Client: The target is a pentapeptide repeat-containing protein from Legionella israelensis.

Target sequence: MLNWCVAICLTTSKATGINWTTLNWPHIRLSSPFQFYNSIISHSSFYGLELQELIIEACIAHDVDFREADLRRANFKQTDFEKSQFVHTNLYGADFTEAHSYSIDPTQNDIKKAKFSLPDAIHLLDGFEIQIIG

Starting minibinder: DQLELFMKAFMKAYEKMLRNGSKTASVVFPDDEDDEDILATVSRRGGMLILTARTEPRRRRRR

Structure prediction before any mutation:
Amino acid sequence: MLNWCVAICLTTSKATGINWTTLNWPHIRLSSPFQFYNSIISHSSFYGLELQELIIEACIAHDVDFREADLRRANFKQTDFEKSQFVHTNLYGADFTEAHSYSIDPTQNDIKKAKFSLPDAIHLLDGFEIQIIG
Amino acid sequence: DQLELFMKAFMKAYEKMLRNGSKTASVVFPDDEDDEDILATVSRRGGMLILTARTEPRRRRRR
């Protein structure tokens, strides 16, 4: 069983309050991105994990801890990130198309090449303490 | 811990797959704390295991 390639996909799941850092990672090799579709993953933690190409699509991800994670090229499309934490997170090339309610400080995270949709992309300015009038 | 329940569900499905000598198996694994069932499937494709799951609210009024 050790060293088998696995693909893990949760769909239409209520999977809240999960600390994914406690998974037995030394005995698991992902053959494809870790995947969540149409699921509720609120109050969970991915703190410090290396999960490039992570898929969280069309999910409710409220109050999720993504601090210190390597999430390069993650698919975050159509996901609601209200109160989720992105601090020292590698988001290079990540796709936030049609994502909502994220608060990502560009000075504390690597967002180069990431995709964002208007109007929600204005949230990238939150950390600059400016007023946006509209 | 719901993570532990998901992993137990996957393990049970994997063991069922091996017992049956098949390339896929599914289990319904109860989550007593959240009043839900975990529907877990394990499939083998070549050297890869595919683990899929969804949750479903507790079964209505039956047993």
């Amino acid at each position: 069983m050790l060293n088998w390639c696995v693909a893990i996909c949760l769909t239409t799941s209520k999977a809240t309050g999960i600390n994914w850092t406690t998974l037995n990672w030394p005995h698991i090799r992902l053959s494809s991105p870790f995947q969540f579709y149409n699921s509720i993953i609120s109050h969970s933690s991915f703190y410090g994990l290396e999960l490039q190409e992570l898929i969280i699509e069309a999910c409710i991800a409220h109050d999720v801890d993504f601090r210190e994670a390597d999430l390069r090229r993650a698919n975050f499309k159509q996901t609601d990130f209200e109160k989720s934490q992105f601090v020292h997170t590698n988001l290079y090339g990540a796709d936030f198309t049609e994502a909502h309610s994220y608060s990502i400080d560009p000075t504390q995270n690597d967002i180069k090449k990431a995709k964002f949709s208007l109007p929600d992309a204005i949230h990238l300015l939150d950390g600059f303490e400016i007023q946006i009038i509209g | 811990d719901q993570l532990e329940l998901f992993m137990k569900a996957f393990m049970k499905a994997y063991e069922k797959m091996l017992r049956n000598g098949s390339k896929t198996a599914s289990v319904v694994f109860p989550d007593d704390e959240d009043d839900e069932d975990i529907l877990a499937t394990v499939s083998r494709r070549g050297g890869m295991l595919i683990l899929t799951a969804r949750t479903e609210p507790r079964r209505r009024r039956r047993r």

Consultant: All structures and binding outcomes here are computed, not measured.

Client: In the first trial, where does the binder with F6M+R44M stand relative to the starting sequence?

Consultant: Behind it, by prediction. Binder F6, in the helix, rests against target L10, A15 and I18, while R44 lies against target W4. The variant has no reliable placement, so neither change can be singled out.

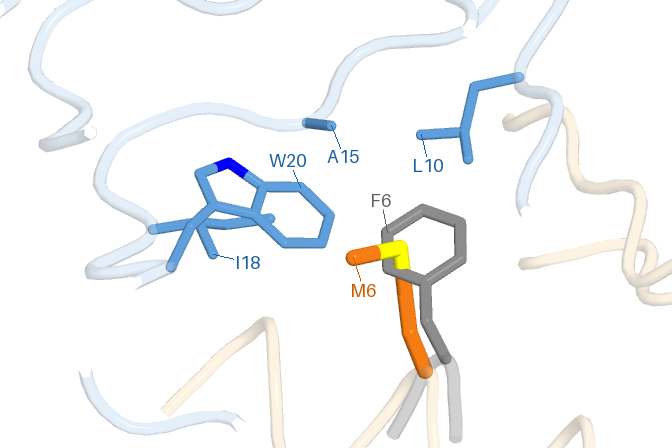
F6M near target L10, A15, I18 and W20, with the old side chain gray, the new one orange and target residues blue. Only one of the repeated predictions is pictured each time, with dashes for its possible hydrogen bonds; the text follows the consensus of the predictions, so the two can differ.

Client: Does M48Y+I50L improve complementarity with the target?

Consultant: Yes, predicted binding improves greatly. In the binder's third strand, M48 touches target S31, whereas Y48 covers C5, A7 and L30. L50 settles against target A7, which I50 only grazes, and binder Y14 gains a hydrogen bond to target W4. The broad ring and reshaped neighbor probably cover the target strand better. This becomes the parent sequence.

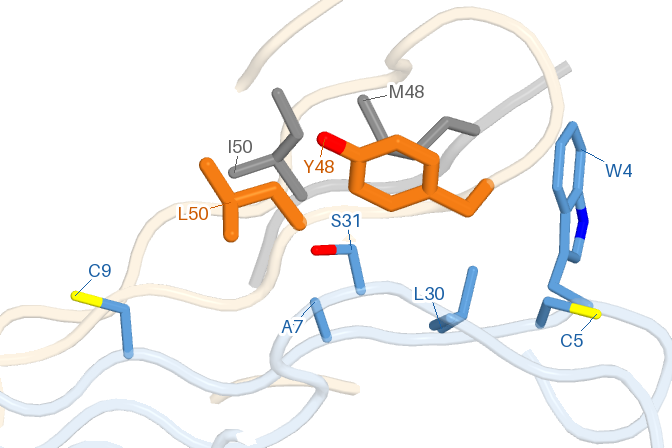
M48Y+I50L with target C5, A7, L30 and S31.

Client: How would Y14W+R54Y change the interaction?

Consultant: The model says it would weaken it greatly. W14 meets target W4 and I28 but gives up tyrosine's hydrogen bond to W4. Y54 gains contact with target T12, yet binder positions 10, 11, 14 and 49 all lose target M1. The bulkier indole may disturb that cluster.

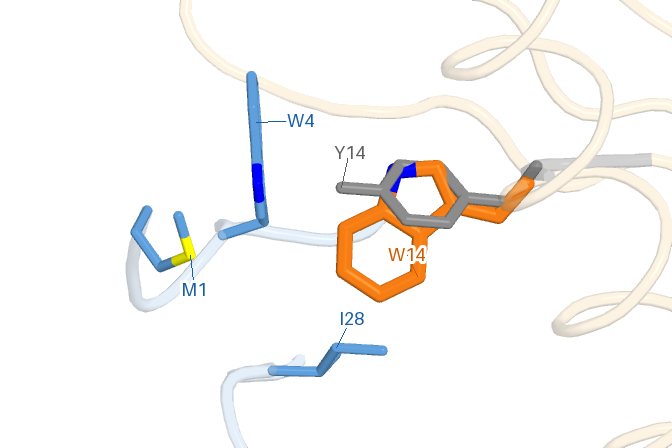
Y14W with target M1, W4 and I28.

Client: Imagine a version differing from the parent sequence only by E36Q+G47I. How would its affinity compare?

Consultant: Much lower predicted affinity, with no dependable docking. Binder E36 only brushes target K14, and G47 skims target W4 and C5. A branched residue may not suit a loop that uses glycine's flexibility.

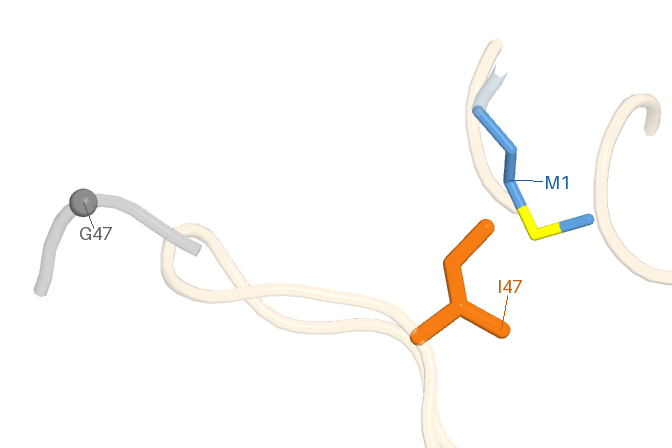
G47I laid onto the parent's pose, near target M1.

Client: Is M7Q+R54Y better, worse or the same?

Consultant: Much worse in the prediction, and its placement is uncertain. Binder M7 lies against target L23, a greasy partner that plausibly suits glutamine less. However, R54Y appears in both this loss and an earlier one, so it could contribute.

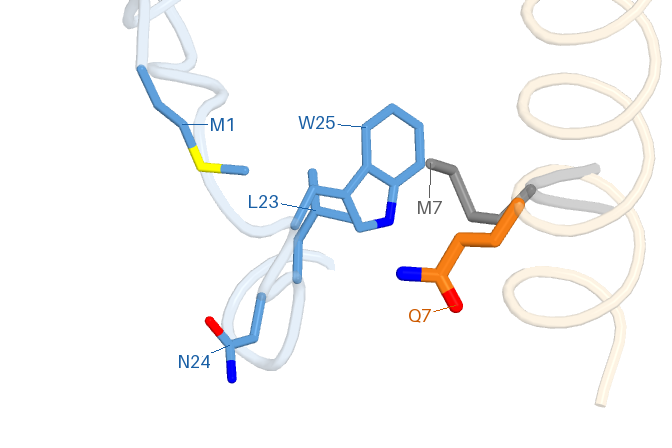
M7Q with target L23, N24 and W25.

Client: Where does D34H+E36Q stand against the parent sequence?

Consultant: Ahead, by prediction. Binder Q36 hydrogen-bonds to the backbone of target K14; its amide can donate a hydrogen bond, which charged glutamate cannot. Loop position 34 has no lasting target contact either way, though it may act indirectly. Both changes carry forward, and the earlier loss with E36Q now points toward G47I.

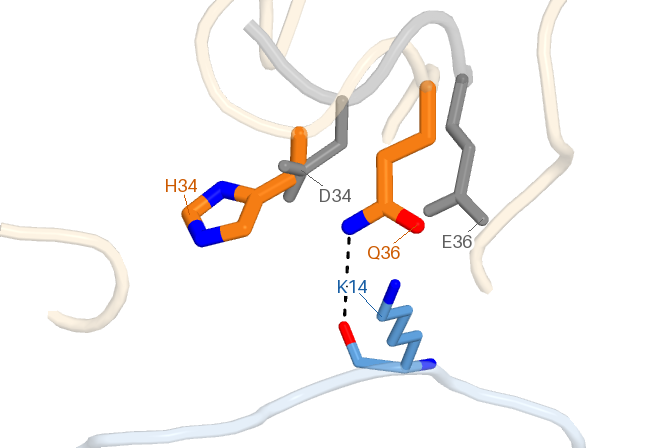
D34H+E36Q near target K14.

Client: Does R44A+A53H improve the fit?

Consultant: No, predicted binding worsens sharply, with no trustworthy pose. Alanine removes the long side chain lying against target W4. Binder A53 makes backbone hydrogen bonds to target C9, T11 and S13, and histidine may crowd that close pairing.

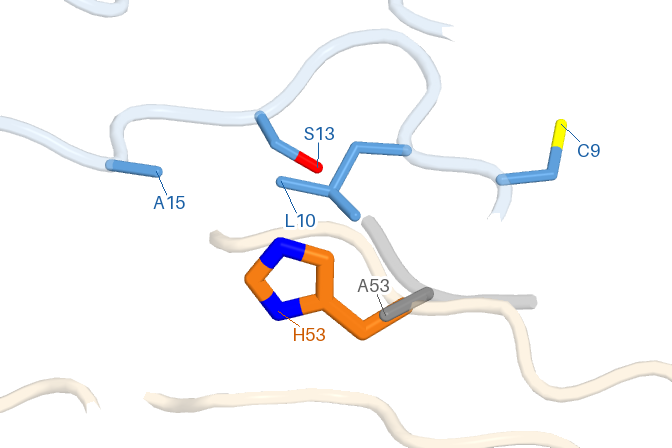
A53H with target C9, L10, S13 and A15.

Client: How would L3Q+L49V affect the interaction?

Consultant: It is expected to weaken it greatly. Binder L3 nestles among target I18, W20 and L23; Q3 loses W20, though it hydrogen-bonds to the N19 backbone. V49 keeps the strand pairing but loses target M1. A polar bond may be poor compensation on this hydrophobic patch.

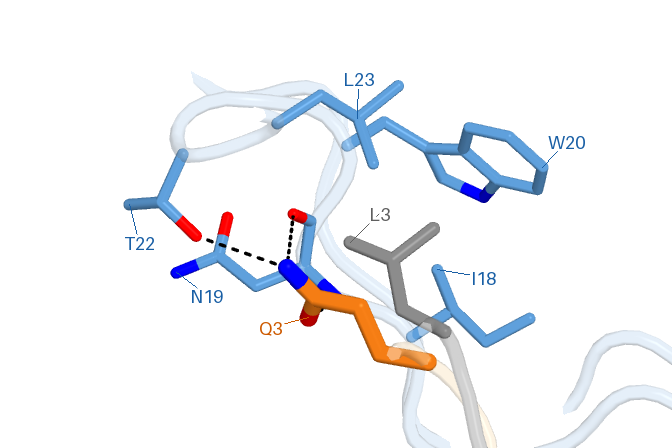
L3Q with target I18, N19, W20 and L23.

Client: Suppose only L3I+L51M differs. How would affinity compare?

Consultant: Predicted affinity is much lower. I3 keeps leucine's three partners. Binder L51 touches target M1, V6 and I8, while M51 retains only V6 and the backbone bonds. That thinner packing is the likelier cause.

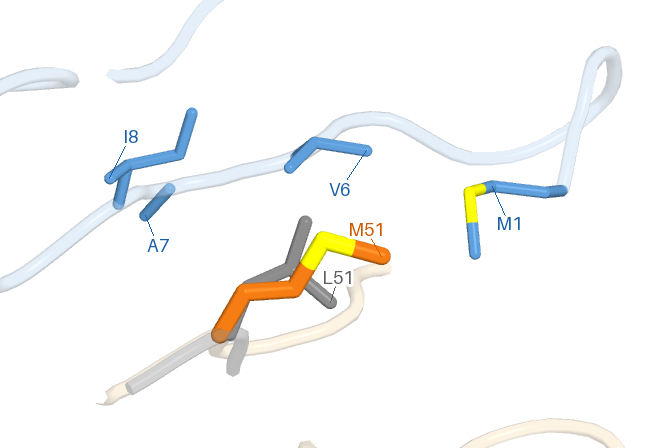
L51M with target M1, V6, A7 and I8.

Client: Is Q36E+Y48M better, worse or the same?

Consultant: Far worse, as modelled. E36 still touches target K14 but loses the backbone hydrogen bond. M48 merely skims the target strand, where Y48 sits against C5, A7 and S31. Both reversions give up contacts, so both may matter.

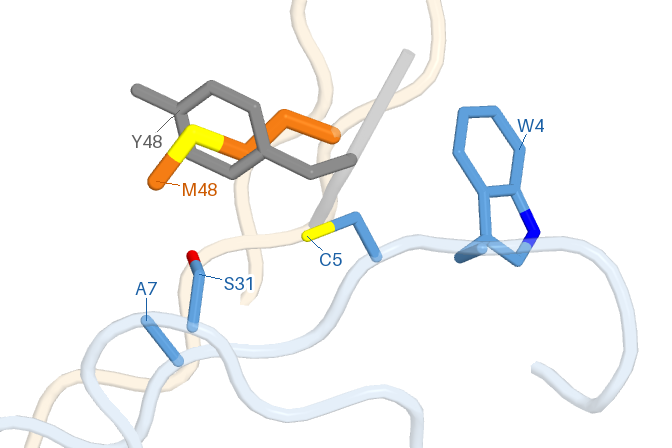
Y48M with target W4, C5, A7 and S31.

Client: Where does L49P+L51I stand?

Consultant: Far behind the parent sequence, by prediction. Proline lacks a backbone NH, and position 49 loses its hydrogen bond to target C5, probably fraying the strand pairing. I51 also trades target M1, V6 and I8 for W4.

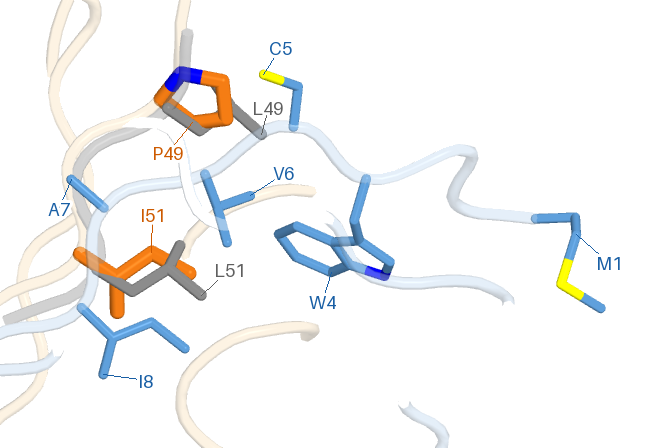
L49P+L51I with target M1, W4, C5, V6, A7 and I8.

Client: Does F6L+Y14F improve complementarity?

Consultant: No, computed binding worsens greatly. The smaller L6 reaches target L10 but no longer A15 or I18. F14 touches target W4 but has no hydroxyl to hydrogen-bond with it. Either could loosen the helix's hold.

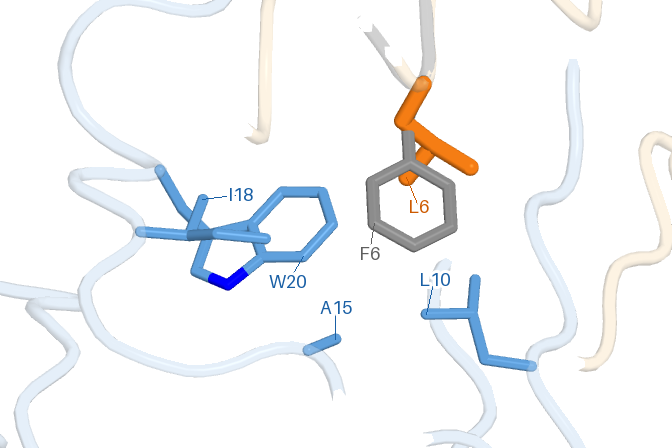
F6L with target L10, A15, I18 and W20.

Client: What would Q2I+L49M do to the interaction?

Consultant: Weaken it greatly, the model suggests. Binder Q2 hydrogen-bonds to the backbone of target K14 and T16, which isoleucine's side chain cannot do; I2 keeps only I18. M49 preserves the strand pairing but leaves target M1 and W4. I suspect the lost hydrogen bonds.

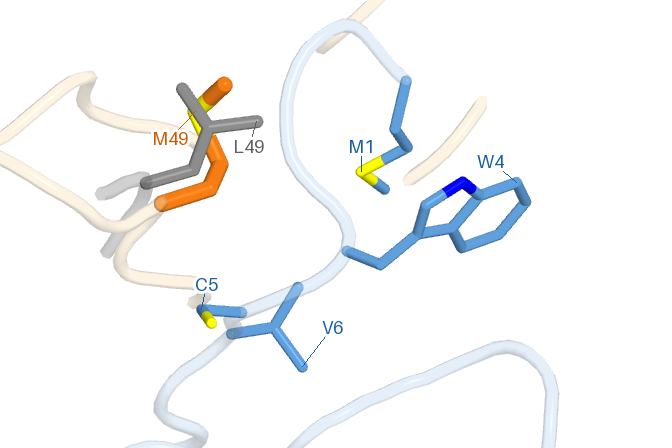
L49M with target M1, W4, C5 and V6.

Client: Imagine the parent sequence with L3R+F6L. How would affinity compare?

Consultant: Much lower by prediction, and the complex cannot be placed with confidence. One change brings a charge to the hydrophobic patch around target I18, and the other shrinks the side chain beside it. Together they probably undo the helix's anchor.

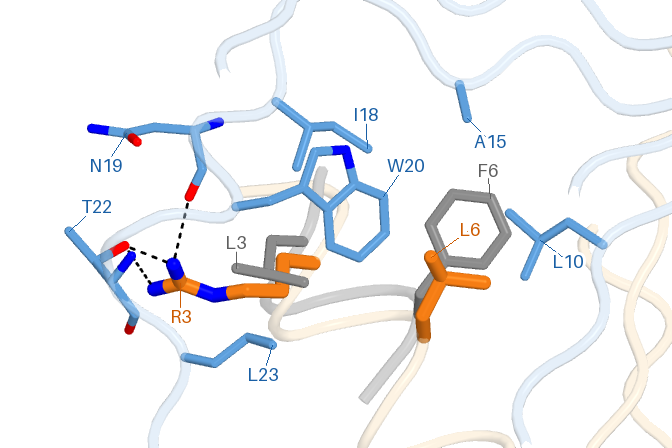
L3R+F6L with target L10, A15, I18, W20 and L23.

Client: Is S26T+L49H better, worse or the same?

Consultant: Better, in the prediction. H49 keeps the backbone bonds to target C5 and A7 but drops leucine's contacts with M1 and W4. Binder M11 and L51 now meet W4, while R44 leaves it. Position 26 stays clear of the target. Repacking around W4 may help, but the contacts don't clearly explain the gain. This is the new parent sequence.

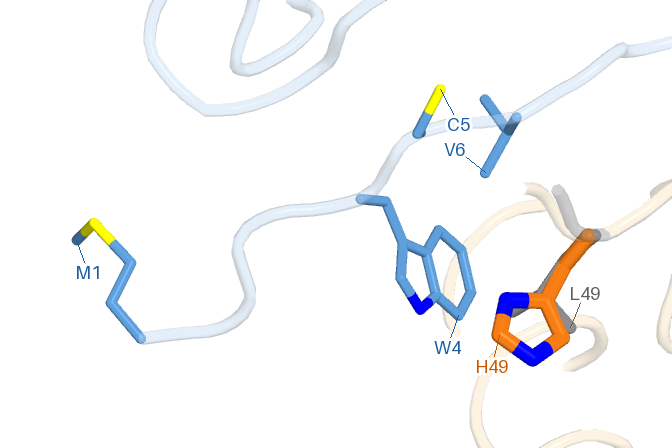
L49H with target M1, W4, C5 and V6.

Client: Where does Y48M+H49L stand?

Consultant: Behind, by prediction. M48 touches target C5 and A7 but loses S31, while L49 regains target M1 and W4. More side-chain contact at 49 thus appears insufficient to make up for these reversions.

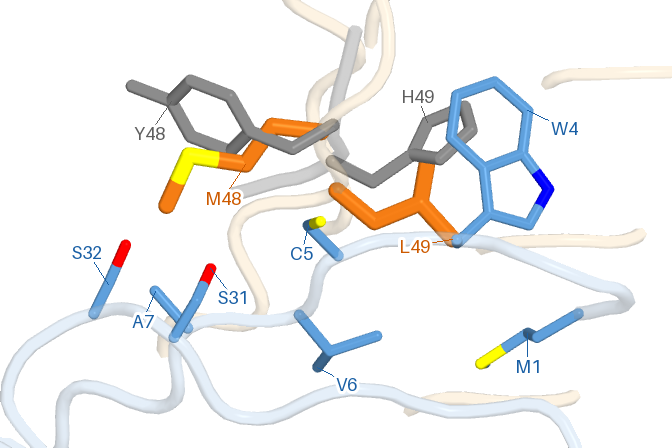
Y48M+H49L with target M1, W4, C5, A7 and S31.

Client: Does D1E+T52M improve the fit?

Consultant: No, predicted binding worsens greatly. Binder D1 only brushes target T22, E1 has no steady partner, and position 52 grazes target C9 either way. Yet the binder shifts, pulling M11 off target W4 and Y48 off A7 and S31. The local contacts don't explain why.

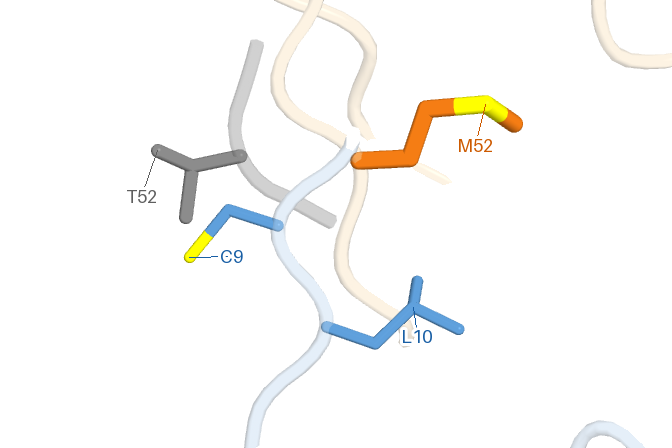
T52M with target C9 and L10.

Client: How would F6N+H49Q change the interaction?

Consultant: It is predicted to weaken it greatly, leaving no reliable pose. Small, polar asparagine is a poor substitute for a ring against target L10, A15 and I18. Glutamine could in principle keep the backbone bonds at 49, so I suspect F6N more.

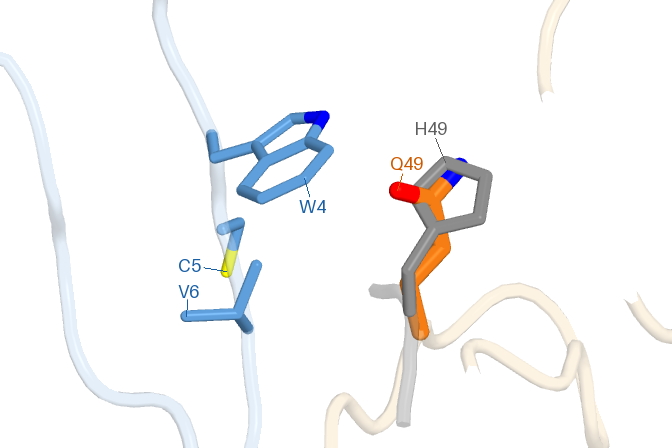
H49Q laid onto the parent's pose, near target W4, C5 and V6.

Client: Suppose only Q36E+L50I differs. How would affinity compare?

Consultant: Predicted affinity is much lower. E36 again forfeits the hydrogen bond to the target K14 backbone, and I50 withdraws from target A7. A negative charge near that lysine seems to be no substitute.

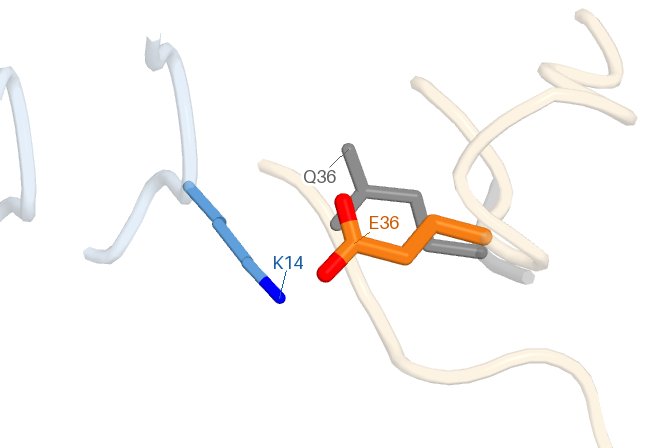
Q36E with target K14.

Client: Which design is best overall, and what does this target want?

Consultant: The best carries S26T+D34H+E36Q+M48Y+L49H+I50L. It is predicted to bind far better than the start, with a confidently modelled interface.

Final sequence: DQLELFMKAFMKAYEKMLRNGSKTATVVFPDDEHDQDILATVSRRGGYHLLTARTEPRRRRRR

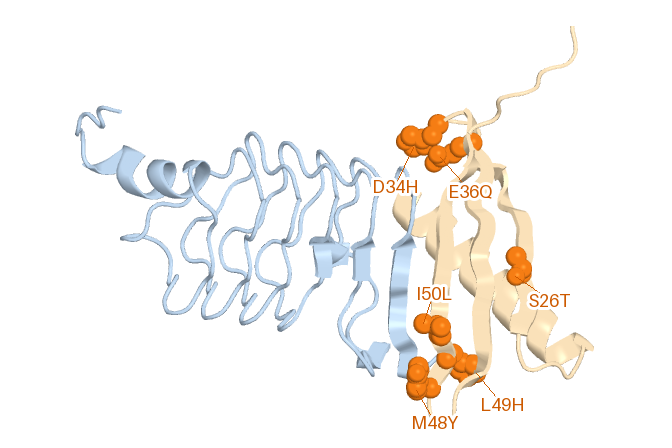
The whole final complex, target pale blue and binder pale orange, with side chains that differ from the start as orange spheres.

Consultant: Every trial pairs two changes, so individual preferences are inferences. The predictions favor a binder strand whose backbone at 49, 51, 53 and 55 pairs with the target from C5 to S13. Along it, they favor tyrosine at 48 over target C5, A7 and S31, histidine at 49, leucine at 50 against A7, leucine at 51 against W4, V6 and I8, and small alanine at 53.

In the helix, they favor hydrophobic L3, F6 and M7 on the patch formed by target L10, A15, I18, W20 and L23, with M11 and Y14 against target W4. Glutamines at binder positions 2 and 36 supply hydrogen bonds to the target backbone around K14.

They argue against polar or charged residues at 3, 6 and 7, smaller side chains at 6, glutamate at 36, bulk at 47 or 53, and proline in the pairing strand.